A binder for this site on a protease inhibitor from the Brassicaceae had to solve a problem of mixed chemistry. Greasy side chains such as leucine, isoleucine and valine lay among polar groups, acidic residues and stretches of backbone. Covering the greasy parts meant displacing water, and any polar atom buried along the way would need a new hydrogen-bonding partner.

The target sequence was: MSSECAGKNSWPELLGTNGDYAASVIERENSRVDAMVILDGTPVTGDFRCDRVRVRVNRNRIVVQVPTTG

The starting binder, a 121-residue nanobody, was: QVQLVESGGGLVQAGGSLRLSCAASGFTIKYVVSHWYRQAPGKEREWVAAITFDGDRTHYADSVKGRFTISRDNAKNTVYLQMNSLKPEDTAVYYCNVVEIDSDGRPYHYWGQGTQVTVSS

A model of the two together, with the target as the first chain:
Amino acid sequence: MSSECAGKNSWPELLGTNGDYAASVIERENSRVDAMVILDGTPVTGDFRCDRVRVRVNRNRIVVQVPTTG
Amino acid sequence: QVQLVESGGGLVQAGGSLRLSCAASGFTIKYVVSHWYRQAPGKEREWVAAITFDGDRTHYADSVKGRFTISRDNAKNTVYLQMNSLKPEDTAVYYCNVVEIDSDGRPYHYWGQGTQVTVSS
């Protein structure tokens, strides 16, 4: 699964940054990825995609989970 | 003025332990995410661990998971990295990093000077 995702696939350095800023950085650093900001705890689909990063934020829109492809 | 000062590094035998400290001044660590990074000679700086402020969630690089523990003491405005079962591969300069968000939503990173950890075989 992860070996088939081209480019950078994990952004631990974005923990503690603003979610919208983090999404823009992710899409800049891997042009194959669509990054979307979601509130932490939001139910999501269980499928895996190499072109998707969910940026999980708290109510202040601060990134609280390591953004990764999937 | 914002300052981060790392301490606790040194020379230790493989299998040993060290506790690193990052003392912060000029801001309060309670409301920010704090990180530890490391850089070995000739390598890029590598992320090691982070602690968030909401529920004190902790995150670790796979290479250190189960051996290192990040924590903080808000009363002392200090972040810690407890390093156990040290390996020669852990030899590096360890840096403390905190992220603040300005009024425009942009991150601002503060870095310490680093503390050397050397693990002998």
């Amino acid at each position: 699964m992860s070996s088939e995702c081209a480019g950078k696939n994990s952004w631990p350095e974005l923990l503690g940054t603003n979610g919208d800023y983090a999404a823009s950085v992710i899409e800049r650093e891997n042009s194959r990825v669509d990054a979307m900001v979601i509130l932490d705890g939001t139910p999501v689909t269980g499928d895996f995609r190499c072109d998707r990063v969910r940026v999980r934020v708290n109510r202040n829109r601060i990134v609280v989970q390591v953004p990764t492809t999937g | 003025q914002v300052q981060l000062v790392e301490s606790g590094g040194g020379l230790v035998q493989a299998g040993g332990s060290l506790r690193l400290s990052c003392a912060a001044s000029g801001f309060t660590i309670k409301y920010v995410v704090s990180h530890w990074y490391r850089q070995a000679p000739g390598k890029e700086r590598e992320w090691v661990a982070a602690i968030t402020f909401d529920g004190d969630r902790t995150h670790y690089a796979d290479s250190v998971k189960g051996r290192f523990t990040i924590s903080r003491d808000n009363a002392k405005n200090t972040v810690y990295l407890q390093m156990n079962s040290l390996k020669p591969e852990d030899t590096a300069v360890y840096y403390c990093n905190v992220v603040e968000i300005d009024s425009d939503g942009r991150p601002y990173h503060y870095w310490g000077q680093g503390t050397q950890v050397t693990v002998s075989s």

Residues are numbered sequentially along each chain, not by an antibody scheme. No measurements stand behind this account: the structures and the binding outcomes are all predictions. Every substitution was in the nanobody, and each mutant was compared with its parent, the best design up to that point.

The first mutant was Ile101→Pro, in CDR3, where the isoleucine lay against target Thr17 and Asn18. The predicted interaction with the target was strengthened. Proline packed against target Ile62 instead, and its ring may also have held the loop in a suitable shape. This mutant became the parent.

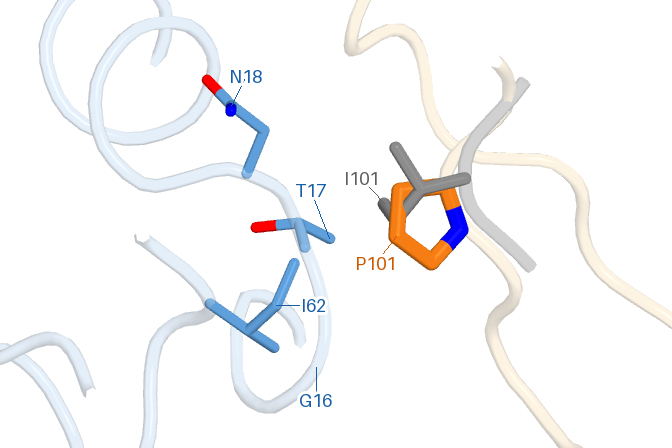
Ile101→Pro near target Gly16, Thr17, Asn18 and Ile62, with the old side chain in gray, the new one in orange and target residues in blue. Throughout, dashed lines are the polar contacts of just the one model drawn; the text follows the consensus of the predictions, so the two can differ.

Next came His35→Lys + Phe53→Trp + Pro101→Ala. His35, in CDR1, touched target Glu13 and Leu15 and hydrogen-bonded to the Leu15 backbone. Phe53, in CDR2, rested on target Asn58 and Ile62, and Pro101 shared Ile62. Engineered into the parent, the trio greatly loosened predicted binding, and no reliable complex emerged. A flexible lysine may be a poor stand-in for the histidine ring, even near a glutamate, but the three changes could not be separated.

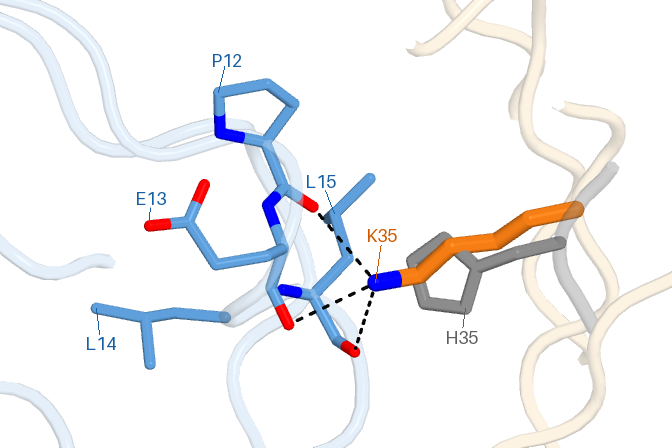
His35→Lys beside target Pro12, Glu13, Leu14 and Leu15.

Asp54→Glu + Pro107→Val changed a CDR2 aspartate with no steady contact and a CDR3 proline that sat on target Thr17 and Tyr21. With this pair, the computed affinity fell. Glu54 reached target Asn58 and hydrogen-bonded to it, while Val107 kept the proline's partners. However, nanobody Thr52 lost target Val64, and His59 lost target Gln65. The new bond apparently did not make up for the disturbed packing.

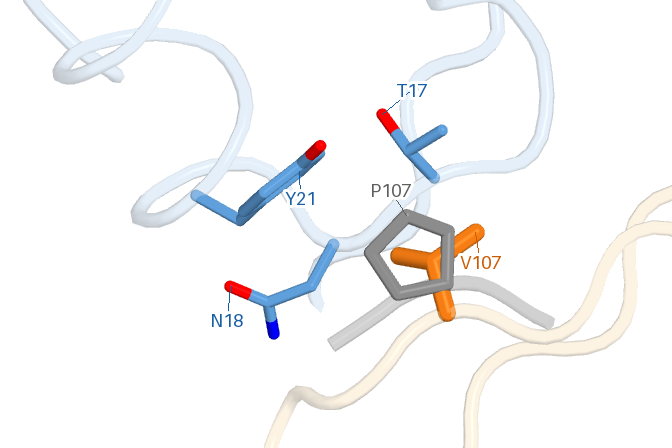
Pro107→Val with target Thr17, Asn18 and Tyr21.

Ala50→Phe enlarged a CDR2 residue that only grazed target Leu15. In this mutant, the modelled interaction was severely weakened, and the nanobody could not be placed with confidence. An aromatic ring can be a good partner for leucine, but here there was probably too little room for one.

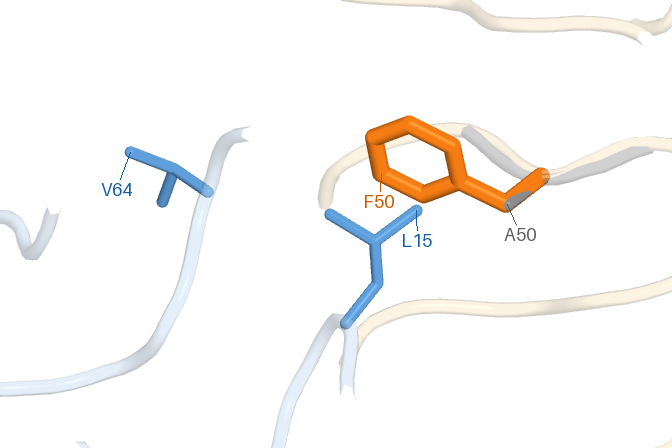
Ala50→Phe near target Leu15 and Val64, with the mutant laid onto the parent's pose.

In Ala50→Val + His59→Met + Val99→Thr, the same alanine changed along with two more engaged residues. His59, in CDR2, contacted target Leu15, Gln65 and Val66, and Val99, in CDR3, covered target Gly16 and Thr17. Together the substitutions loosened predicted binding sharply, leaving no trustworthy pose. Crowding at position 50, loss of the histidine ring or a more polar position 99 could each have contributed.

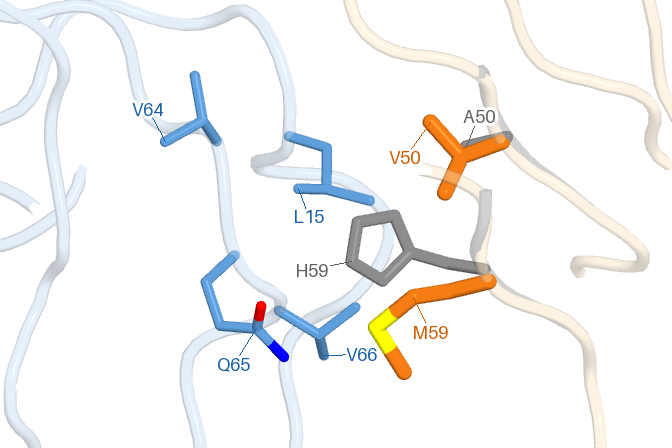
His59→Met and Ala50→Val near target Leu15, Val64, Gln65 and Val66, with the mutant laid onto the parent's pose.

Gly105→Ala added a methyl group where CDR3 brushed target Asn18 and Tyr21. The expected affinity stayed about where it was. Alanine made only a glancing contact with Tyr21, probably burying too little surface to matter, and the parent was retained.

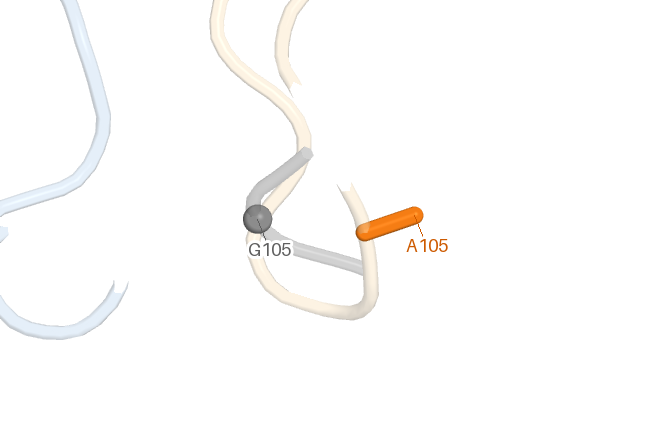
Gly105→Ala, with the parent laid onto the mutant's pose and no target residue close enough to be drawn.

His35→Tyr + Gly105→Glu combined a change at that lightly engaged glycine with replacement of the histidine bonded to the target's Leu15 backbone. The predicted interaction was much weaker, with no convincing arrangement of the two proteins. Tyrosine is longer than histidine and may have been unable to make the same bond, although the added charge at 105 could also have mattered.

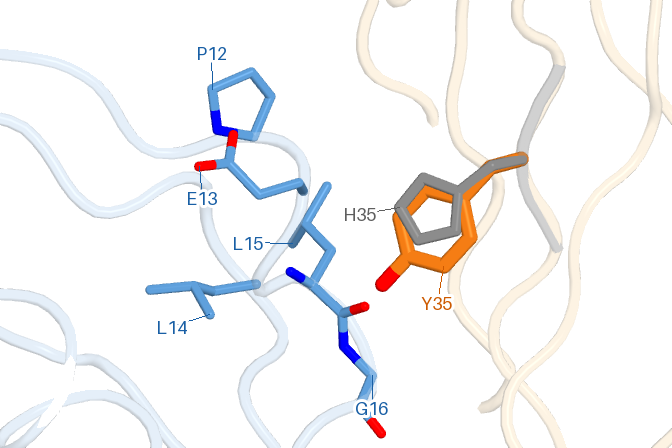
His35→Tyr beside target Pro12 through Gly16, with the mutant laid onto the parent's pose.

His35→Arg + Thr52→Pro + Pro107→Gln reached into all three binding loops. The old residues touched target Glu13 and Leu15, Val64, and Thr17 and Tyr21, respectively. In the model, this combination loosened binding drastically and gave no dependable complex. Arginine may have been too long for the histidine's place, and moving prolines into and out of the loops could have altered their shapes.

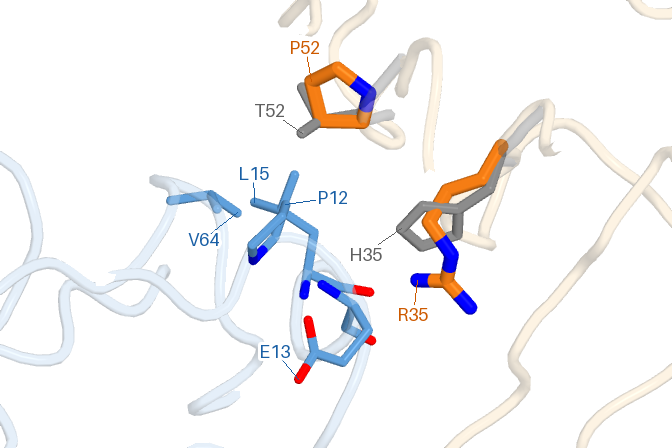
His35→Arg and Thr52→Pro near target Pro12, Glu13, Leu15 and Val64, with the mutant laid onto the parent's pose.

Thr52→Leu + Arg106→Pro replaced the threonine against target Val64 and a CDR3 arginine that had no lasting contact. With these substitutions, the predicted affinity rose. Leu52 kept Val64, offering it a wholly nonpolar side chain, and Pro106 now packed against target Tyr21. Proline rings often sit well on aromatic rings, so either change could have helped. Both were carried into the new parent.

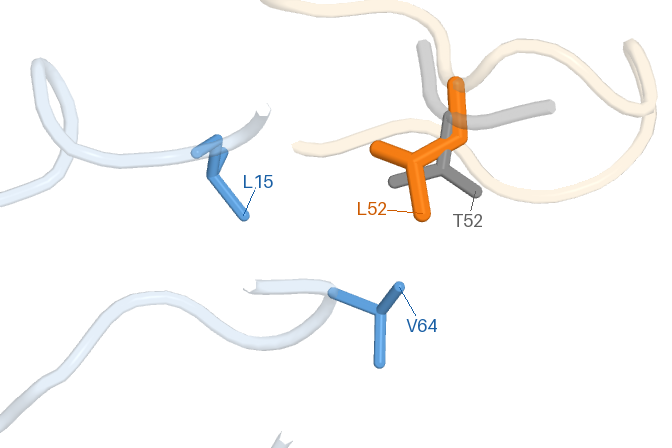
Thr52→Leu beside target Leu15 and Val64.

His35→Gln + His59→Trp exchanged the two histidines flanking target Leu15. His35 was hydrogen-bonded to that residue's backbone, while His59 bonded to the target's Val64 backbone and touched Gln65 and Val66. The computed interaction was greatly weakened, and no pose was credible. Both replacements can donate hydrogen bonds, which suggested that size and geometry mattered too at one or both positions.

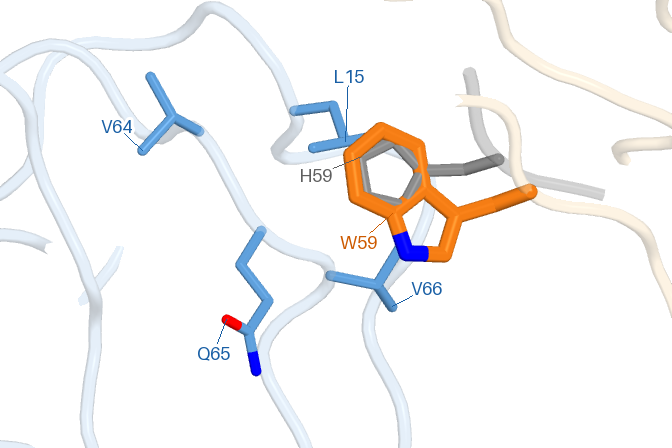
His59→Trp with target Leu15, Val64, Gln65 and Val66.

Asp102→Leu removed a charge from a CDR3 position that skimmed target Asn18. Introduced into the parent, it left predicted binding essentially intact. Leucine likewise only skimmed Asn18, apparently finding no greasy surface to cover, and it was not kept.

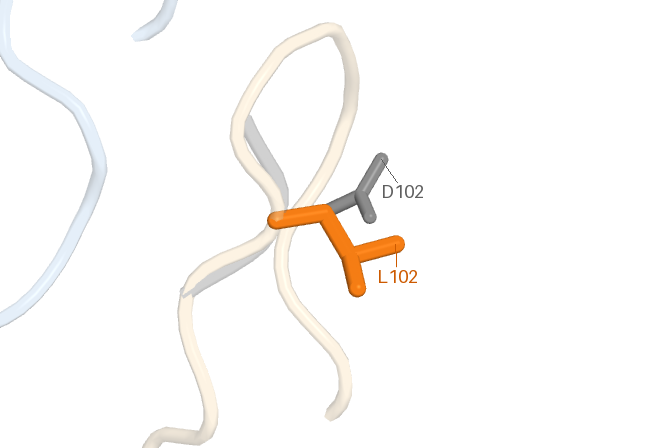
Asp102→Leu, with no target residue close enough to be drawn.

Ser103→Leu altered the neighboring residue, whose backbone hydrogen-bonded to target Asn18. The modelled affinity hardly moved. Leu103 retained just a faint contact with Asn18, and nanobody Arg57 lost its hydrogen bond to the target's Val64 backbone. Neither bond seemed essential, and the parent stayed as it was.

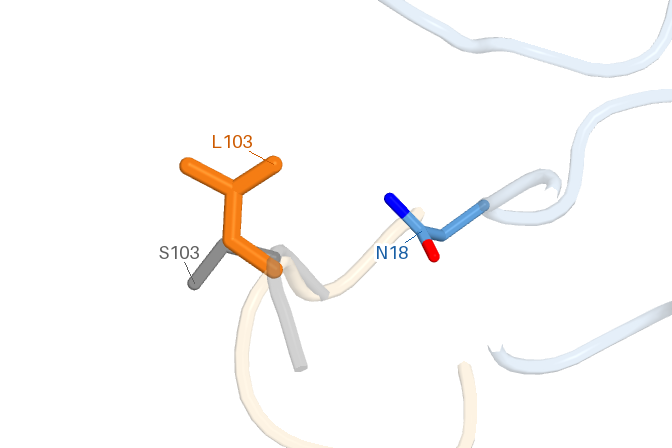
Ser103→Leu next to target Asn18.

His35→Ile + Phe53→Ile put aliphatic side chains in place of the histidine at target Glu13 and Leu15 and the phenylalanine on target Ile62. The interaction was predicted to be far weaker, and the complex could not be modelled reliably. Isoleucine has no side-chain group to bond with the Leu15 backbone, a plausible cause, though this mutant could not separate that from the change at 53.

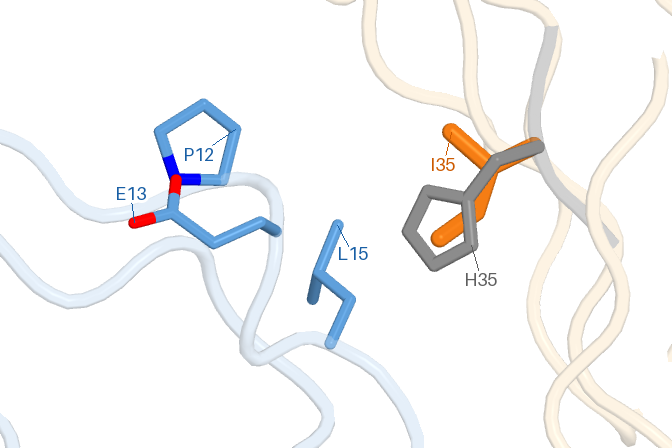
His35→Ile near target Pro12, Glu13 and Leu15, with the mutant laid onto the parent's pose.

The next mutant was Leu52→Ser + Arg57→Lys + Pro106→Ala. Leu52 and Arg57 both packed on target Val64, and the arginine also bonded to its backbone and formed a salt bridge with target Asp40. Pro106 lay on target Tyr21. These changes loosened computed binding substantially. Lys57 kept the salt bridge and Ala106 still touched Tyr21, but neither Ser52 nor Lys57 held on to Val64. Uncovering that valine was a likely cost, and keeping the charge pair was not enough.

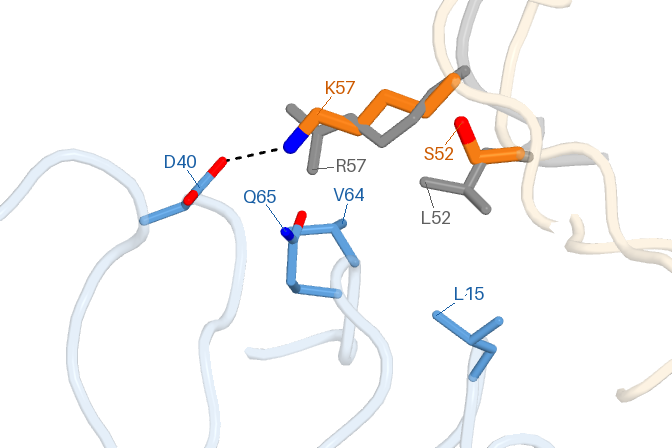
Arg57→Lys and Leu52→Ser with target Leu15, Asp40, Val64 and Gln65.

Pro101→Val changed the proline that by now touched both Thr17 and Ile62 of the target. With valine, the predicted affinity fell steeply. Both contacts remained, while nanobody His35 lost target Glu13 and Arg57 lost its bond to the target's Val64 backbone. Local contacts did not explain so large a drop. Since proline had outperformed both isoleucine and valine, its constraint on the backbone was probably what counted.

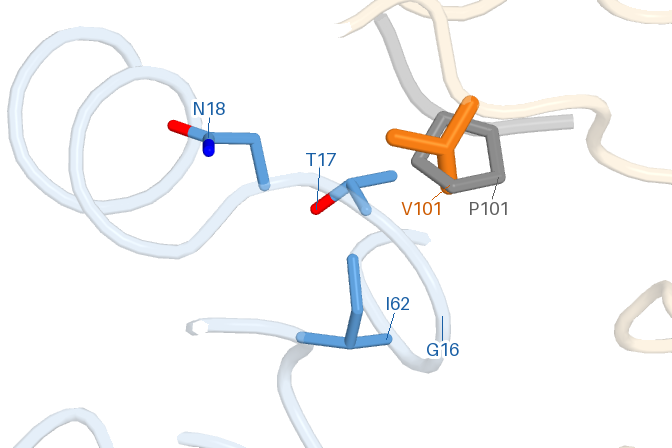
Pro101→Val with target Gly16, Thr17, Asn18 and Ile62.

His35→Ile was then made alone, replacing the ring that touched target Glu13 and bonded to the Leu15 backbone. The modelled interaction was severely weakened, again without a reliable pose. This substitution was therefore sufficient to account for the earlier result with Phe53→Ile. Every mutant lacking His35 had fared similarly, consistent with a site that needs both a compact ring and a well-placed hydrogen bond.

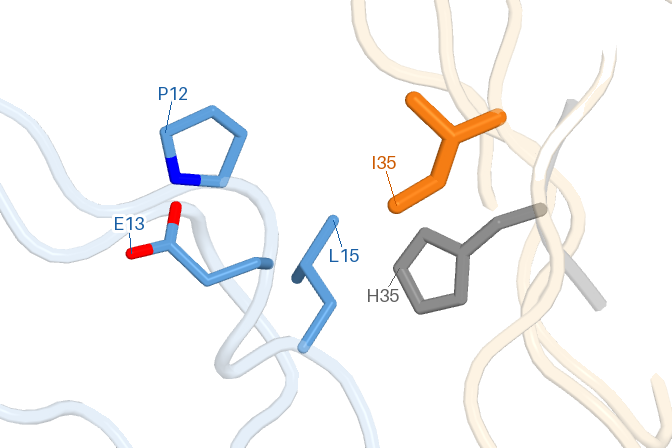
His35→Ile beside target Pro12, Glu13 and Leu15.

Val33→Ala + Phe53→Pro + Glu100→Asp made three side chains smaller. Val33, in CDR1, packed on target Leu15 and Gly16, Phe53 lay on target Ile62, and Glu100, in CDR3, had no steady partner. Built into the parent, the set tightened predicted binding. Ala33 only brushed the valine's partners, neither Pro53 nor Asp100 made a lasting contact, and Arg57 lost its bond to the target's Val64 backbone. The gains lay elsewhere: nanobody Leu52 reached target Leu15, and Asp54 packed on target Val64. CDR2 may have settled into a better fit, though no single substitution could be credited. All three were carried forward.

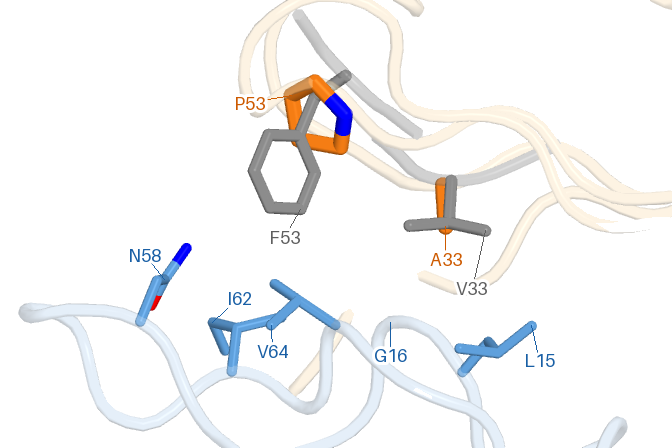
Val33→Ala and Phe53→Pro near target Leu15, Gly16, Asn58, Ile62 and Val64.

Asp102→Leu was tried again in this new parent, where the aspartate still grazed target Asn18. The expected affinity was about the same. Leucine made no steady contact, again suggesting a position outside the main interface, and it was not adopted.

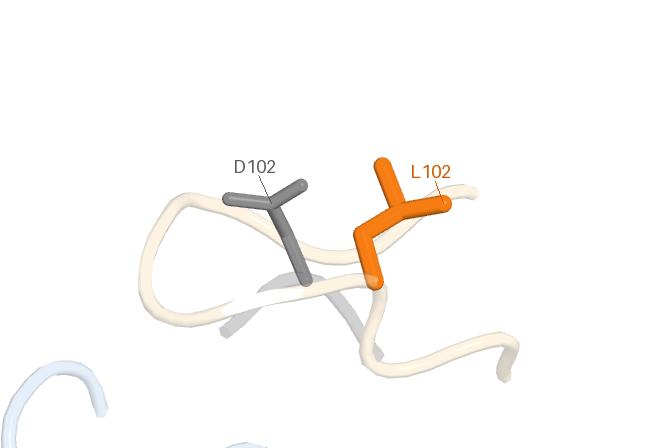
Asp102→Leu in the new parent, with no target residue near enough to be drawn.

The best design overall thus carried Val33→Ala + Thr52→Leu + Phe53→Pro + Glu100→Asp + Ile101→Pro + Arg106→Pro. It was predicted to bind far better than the starting nanobody, with a confidently modelled interface.

Its sequence was: QVQLVESGGGLVQAGGSLRLSCAASGFTIKYVASHWYRQAPGKEREWVAAILPDGDRTHYADSVKGRFTISRDNAKNTVYLQMNSLKPEDTAVYYCNVVDPDSDGPPYHYWGQGTQVTVSS

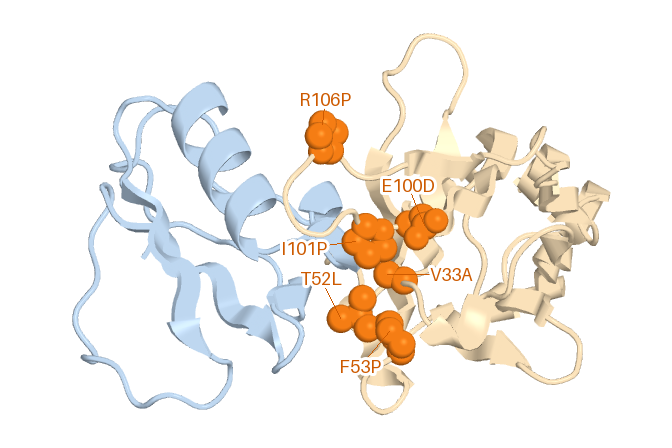
The final complex, with the target in pale blue, the nanobody in pale orange and side chains that differ from the start as orange spheres.

The predictions favored a binder organized around the target's Leu15 and Val64. Nanobody His35 and His59 each combined packing on Leu15 with a hydrogen bond to the target backbone, and the evidence for keeping histidine was strongest at 35. Leu52 supplied nonpolar cover for both target residues. Arg57 packed on Val64 while pairing with target Asp40, Asp54 lay against target Asn58 and Val64, and framework Trp47 covered target Pro12. In CDR3, the models favored proline at 101, against target Thr17 and Ile62, and the best design set two more prolines, 106 and 107, on target Tyr21.

The predictions argued against replacing His35, putting bulk at position 50, giving up the proline ring at 101 or stripping the packing from Val64. Leucine at 102 or 103 and alanine at 105 brought no expected gain. What this target favored in the models was a close fit around its greasy side chains, with polar groups placed to meet the backbone beside them.